A tyrosine on a loop was the only aromatic residue in an otherwise largely helical site on this target, a bacterial nucleotidyltransferase substrate binding protein like protein.

Target sequence: MSEISIEPLKLTIAALEQGLSEHEQYPQLLTVRDGVIQRFEIAMDVSRQLLIRVLKEVFFIEEASARKDTFREAAQVGLFADVEAWLGYLAARNRTSHTYDSAIADQVFAHIPSFLPDARDLYQRLLRHVA

Starting 66-residue minibinder: NDEEEAREEIQVYEEVAEQYFSVMTEILRIYGLDNDDDDDEFIELLMKWMMRFMKRFEEYLKKAKQ

In silico complex, binder last:
Amino acid sequence: MSEISIEPLKLTIAALEQGLSEHEQYPQLLTVRDGVIQRFEIAMDVSRQLLIRVLKEVFFIEEASARKDTFREAAQVGLFADVEAWLGYLAARNRTSHTYDSAIADQVFAHIPSFLPDARDLYQRLLRHVA
Amino acid sequence: NDEEEAREEIQVYEEVAEQYFSVMTEILRIYGLDNDDDDDEFIELLMKWMMRFMKRFEEYLKKAKQ
Repeated sequence: MSEISIEPLKLTIAALEQGLSEHEQYPQLLTVRDGVIQRFEIAMDVSRQLLIRVLKEVFFIEEASARKDTFREAAQVGLFADVEAWLGYLAARNRTSHTYDSAIADQVFAHIPSFLPDARDLYQRLLRHVA
Repeated sequence: NDEEEAREEIQVYEEVAEQYFSVMTEILRIYGLDNDDDDDEFIELLMKWMMRFMKRFEEYLKKAKQ
């Protein structure tokens, strides 16, 4: 069994926490807000990559033909407390709104405070399977 | 004054960029040490994220100097 590193998820969570702290200090700076949104997008992509590897190597579930189903499969094996929340984060990530108007960027940003504790929960659940 | 505010805004942008690239470099280092073939495509995606951030950062610096 190859070892799966979940350190990238820990690093993206820390980066996102730092980004939110920066945004609290400089709420008017678009670069800071966009940086938070980008860190959220990266955290979602890292999470998906880790889920694909864990599902395959720990649960022996091959990648589904529809890539959106990775999160549903992860929920079925108990990696999420709230799959509907994670599907909402995925929808927000797919909107990738840093090139959109300010209202869409604000909609994506609004998911991030609730995403953080859910991402920490995922990290802890993954530790139990691959640590 | 407007010039002092622009310097402070540029300094904040530089600090944000340094912290972002530091974190992203460490993530890329970890994936490079994994040496997993499945990770090669994901590493390319992360490098595209860094390039995209770099481009937007340069655009903000140009606006701040106007």

All structures and outcomes here were predicted by a model, and none was measured experimentally. The starting design, which the model could not place reliably on the target, served as the first parent sequence.

## Trial 1: E26W and Y60H

E26W in binder helix 1, together with Y60H in helix 2, scored below the parent sequence. Neither version docked convincingly, so no contacts explained the drop, and the two substitutions could not be judged separately.

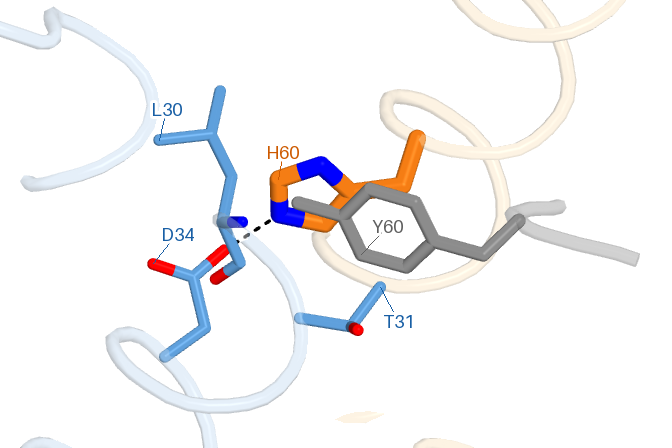
Y60H with target L30, T31 and D34, showing the old side chain in gray, the new one in orange and target residues in blue. Throughout, dashed lines are the polar contacts of just the one model drawn; only those that persist from model to model count as bonds in the text.

## Trial 2: D39N and F53Q

Pairing D39N with F53Q, both in helix 2, was predicted to impair binding. The pair removed a charge and an aromatic ring, but without a trustworthy pose the cause remained unclear.

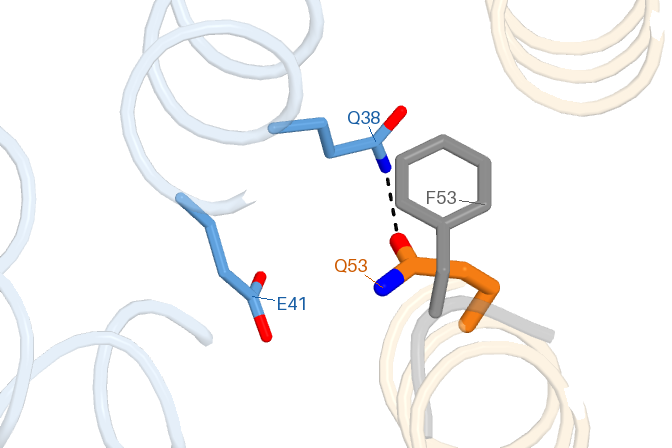
F53Q with target Q38 and E41, the old binder overlaid on the new pose.

## Trial 3: E26Q

E26Q scored about level with the parent sequence, which was retained. Neutralizing this helix 1 glutamate left the binder's placement unresolved.

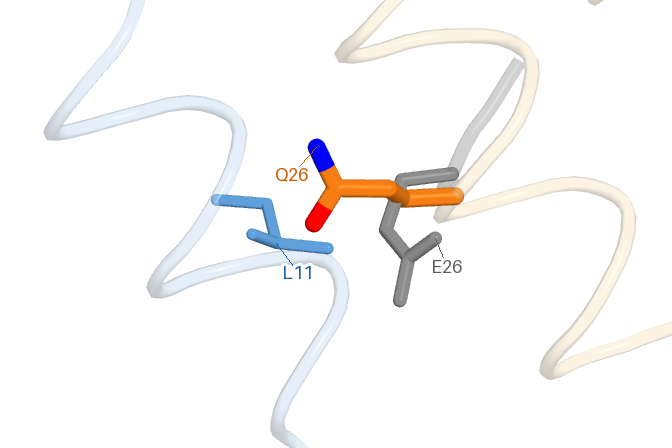
E26Q with target L11.

## Trial 4: V12Y

With V12Y in helix 1, the design was less likely to bind, by the model. Tyrosine is much bulkier than valine, although the pose was too uncertain to demonstrate crowding.

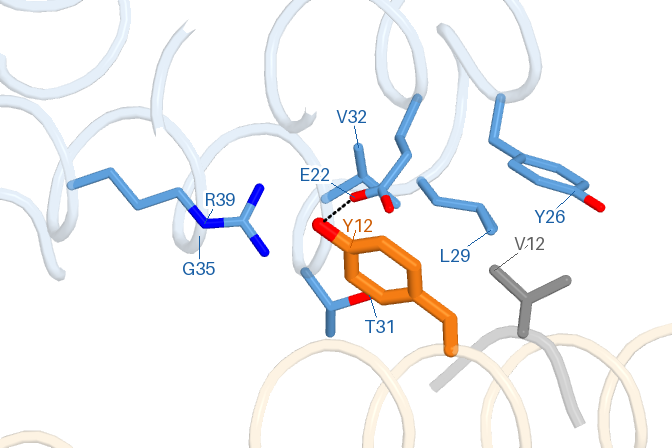
V12Y with target residues including Y26, L29, T31 and V32.

## Trial 5: L45F

L45F, in helix 2, scored below the parent sequence. Trading leucine for a rigid ring produced no dependable binding mode, and thus no structural explanation.

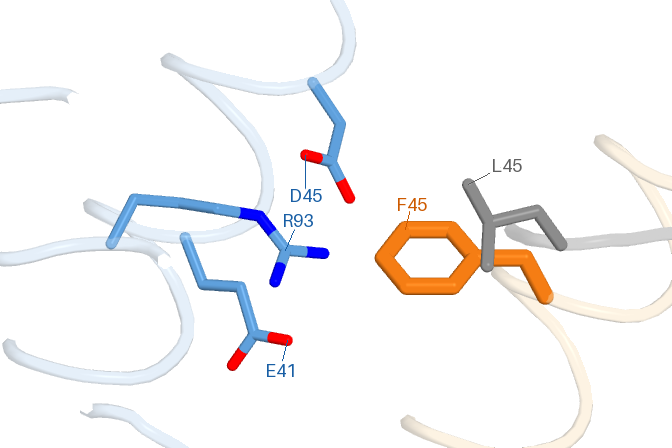
L45F with target E41, D45 and R93.

## Trial 6: Y60N

Y60N left predicted binding essentially unchanged. The smaller helix 2 side chain rested against target T31, whereas the tyrosine had no reliable placement, but the substitution was not kept.

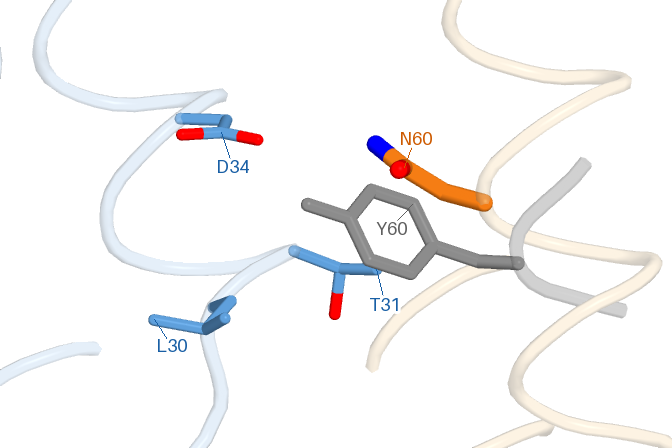
Y60N with target L30, T31 and D34.

## Trial 7: I30A and F42I

Together, I30A in helix 1 and F42I in helix 2 were predicted to improve binding. Where the parent sequence had lacked a settled pose, binder A30 now grazed target E7, P8 and L11, and binder I42 lay against target D45 and V46. Smaller side chains may have let the helices sit closer to the target, though neither substitution was tested alone. Both were carried forward.

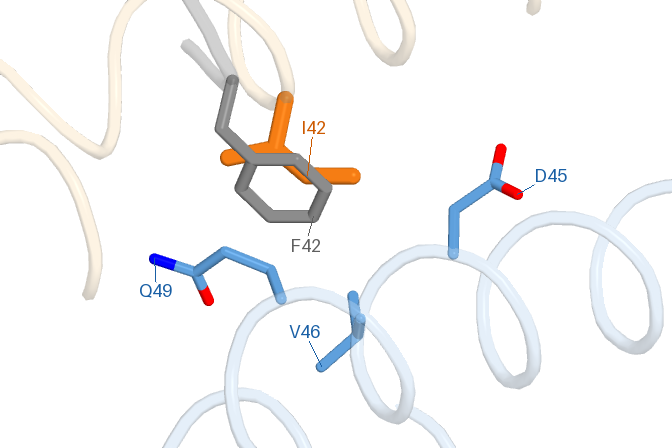
F42I with target D45, V46 and Q49.

## Trial 8: V16Q, I27L and W49K

The combination of V16Q and I27L in helix 1 with W49K in helix 2 scored above the parent sequence. Binder W49 had covered target Q38, E41 and I42. The lysine still leaned on E41 and formed salt bridges with target E41 and D45, plausibly a better match for that acidic patch despite the nearby positive charge of target R93.

Binder L27 added target P8 to the isoleucine's contacts with L11 and T12. Binder V16 had packed against target V32, while Q16 only brushed E22, V32 and R39. Elsewhere, binder Y20 traded a hydrogen bond to target Q38 for packing on target I42, and binder D38 reached target R53. Binder Y13 left target L29, and binder D39 lost its hydrogen bond to target Q49. All three substitutions were kept, with the credit undivided.

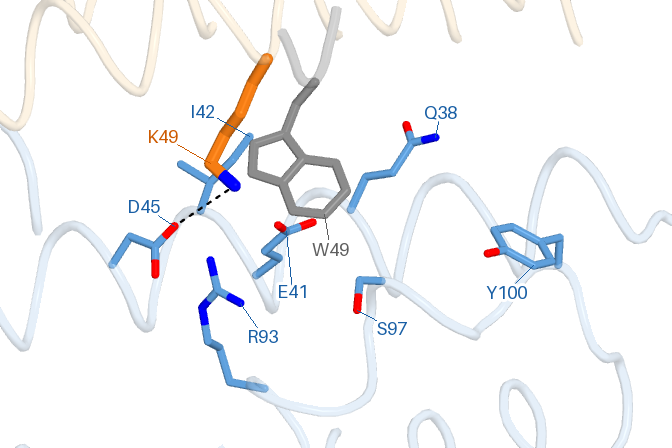
W49K with target residues including E41, D45 and R93.

## Trial 9: Y31F

Y31F made the design more likely to bind, by the model. The helix 1 ring kept its contact with target P8 and gained target V46, suggesting that these nonpolar neighbors suited a ring without a hydroxyl. Binder I42 gave up V46, while binder D39 recovered its hydrogen bond to target Q49. This became the parent sequence.

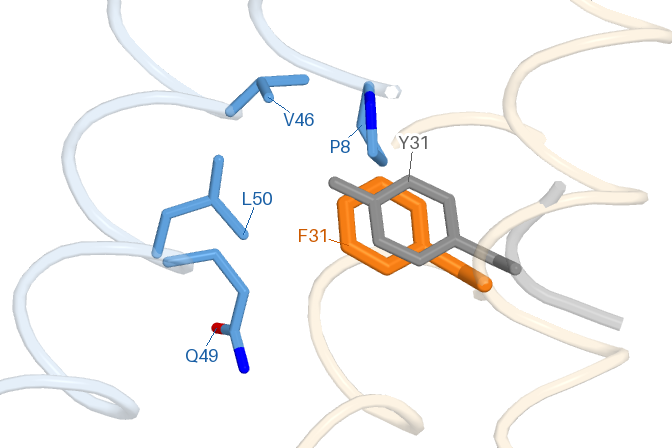
Y31F with target P8, V46, Q49 and L50.

## Trial 10: V23L

Predicted binding improved with V23L in helix 1. Valine had touched only target A15, whereas the longer leucine also reached L11, probably filling that hydrophobic surface better. Binder Q19 gained a hydrogen bond to target R39 as binder Q16 lost a backbone one to it. Binder E41 formed a salt bridge with target R67, and binder D38 came near the like-charged target E63. The leucine was carried forward.

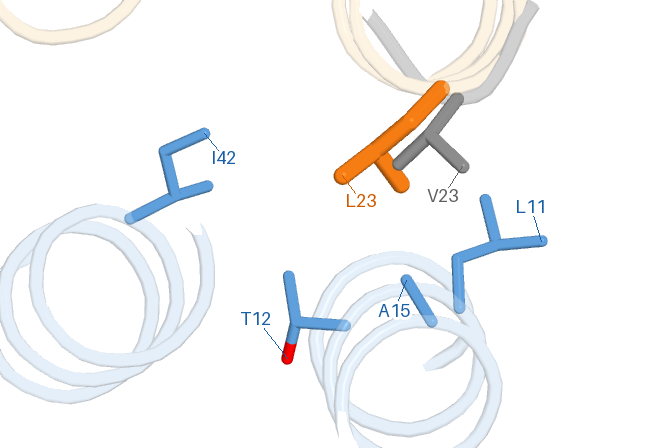
V23L with target L11, T12, A15 and I42.

## Trial 11: D34S

D34S, at the end of helix 1, made little difference to predicted binding and was not adopted. The aspartate's salt bridge with target R53 vanished, and serine found no lasting partner. Binder D36 and D39 also engaged R53 in the parent sequence, perhaps making this bridge redundant. The binder's E41 bridge and unfavorable D38 approach to target E63 disappeared too.

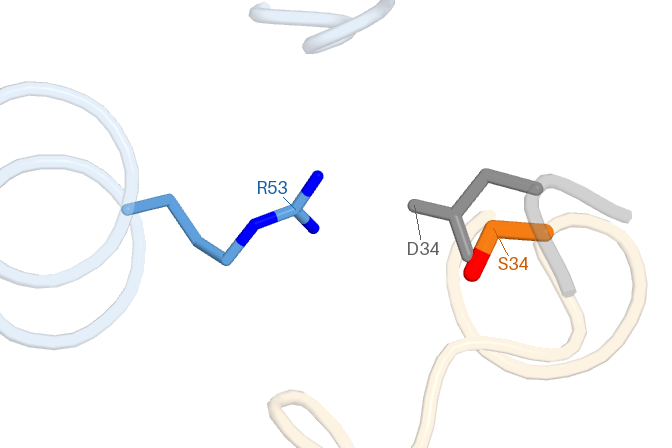
D34S with target R53.

## Trial 12: V12L

V12L scored below the parent sequence. Both side chains packed against the target's loop residues Y26 and L29, but with leucine, binder E9 lost its contact with L29. Since tyrosine had also fared worse here, the position may have had little room beyond valine.

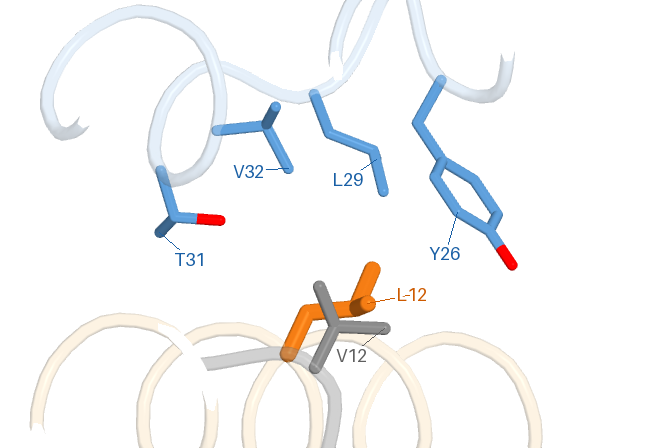
V12L with target Y26, L29, T31 and V32.

## Trial 13: D38G and L45Y

D38G plus L45Y, both in helix 2, was predicted to impair binding severely. Binder D38 had made a backbone hydrogen bond with target Q49, packed on R53 and formed a salt bridge with K56, albeit near acidic E57 and E63. Glycine held none of these contacts. Binder Y45 retained the leucine's packing on target D45 and added a hydrogen bond to it.

Binder Y20, D36 and E41 each lost a contact as well. Removing the aspartate may have loosened this end of the interface, especially as glycine tends to destabilize helices. However, the earlier setback with L45F meant that the ring could also have contributed.

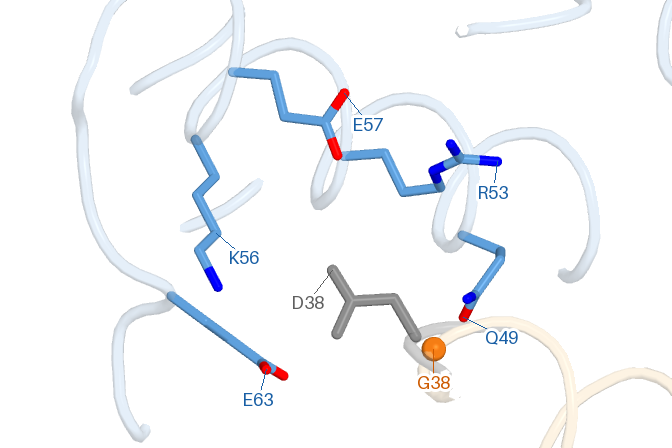
D38G with target Q49, R53, K56, E57 and E63.

## Trial 14: M24I

The design with M24I in helix 1 scored much like the parent sequence, which stayed in place. Either hydrophobic side chain packed against target I42, and an extra contact between binder L27 and target V46 brought no evident benefit.

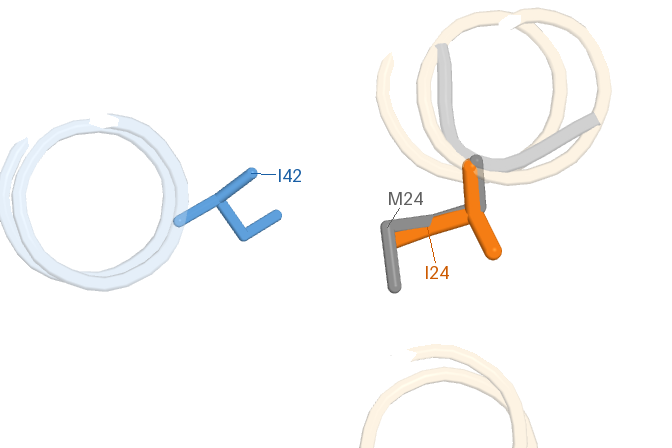
M24I with target I42.

## Trial 15: D39N

On its own, D39N left the design about as likely to bind, by the model, and was not kept. The helix 2 asparagine preserved the hydrogen bond to target Q49 but lost the salt bridge with R53, suggesting that this charge was dispensable. Binder F31 gained packing on target Q49, while binder E41 and D38 moved away from target R67 and E63, respectively.

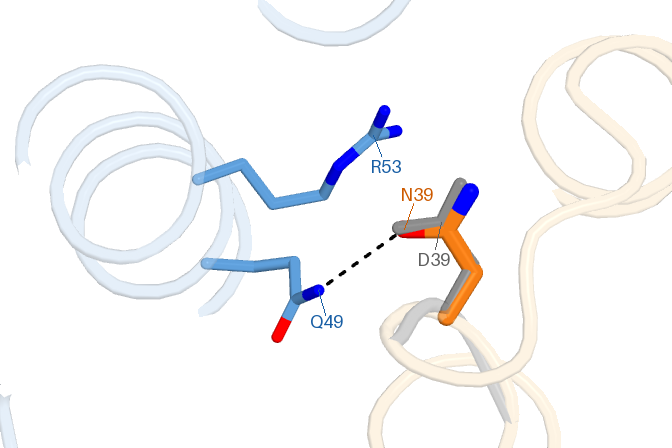
D39N with target Q49 and R53.

## Trial 16: E8L and D34S

Combining E8L and D34S in helix 1 neither improved nor impaired predicted binding appreciably, so the parent sequence stood. Binder L8 packed against target Y26, where glutamate had made no stable contact. Serine again forfeited the bridge to target R53, and binder D36 stopped packing there. As D34S alone had been neutral, the new leucine contact apparently added little.

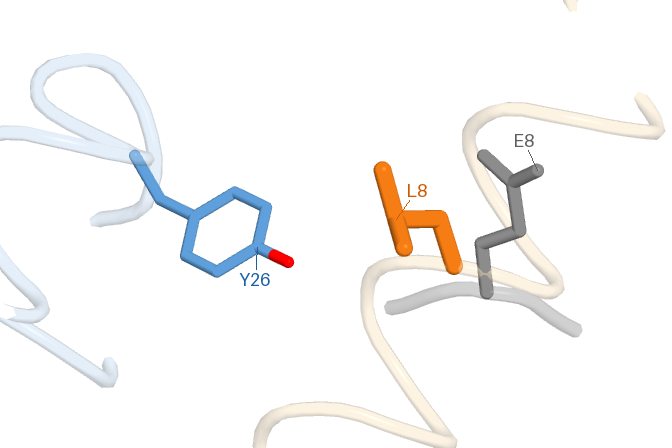
E8L with target Y26.

## What the predictions favored

The best design came from trial 10 and carried V16Q, V23L, I27L, I30A, Y31F, F42I and W49K. It scored far above the start, with a confidently modelled interface.

Final sequence: NDEEEAREEIQVYEEQAEQYFSLMTELLRAFGLDNDDDDDEIIELLMKKMMRFMKRFEEYLKKAKQ

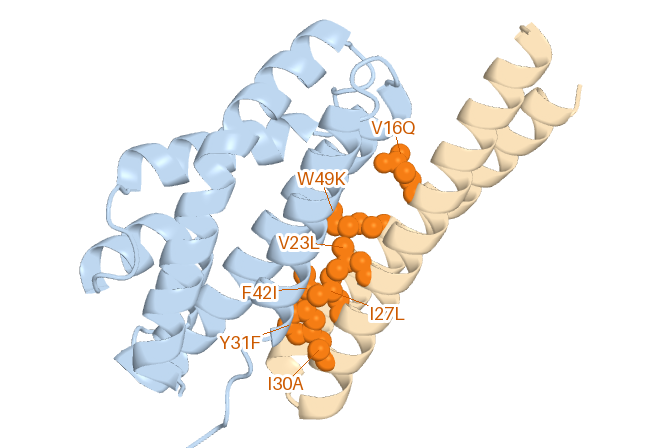
The final complex, with the target in pale blue, the binder in pale orange and side chains that differ from the start as orange spheres.

The predictions favored nonpolar helix 1 side chains against target P8, L11, T12, A15 and V46. Binder L23 and F31 had the clearest individual support, while L27 and A30 arrived in combinations. Binder Y20 and either methionine or isoleucine at 24 covered target I42, and a compact V12 suited the target's Y26 and L29.

Around that core, the favored design matched polar chemistry. Binder Q16 and Q19 hydrogen-bonded to target E22, with Q19 also reaching R39. Binder I42 packed on target D45 and Q49, binder K49 paired with target E41 and D45, and an acidic cluster including binder D38 faced target R53 and K56. The charge at binder 34 or 39 could be removed singly at little predicted cost. The model disfavored larger side chains at binder 12, designs with an aromatic ring at 45 and, most strongly, the pairing of glycine at 38 with tyrosine at 45.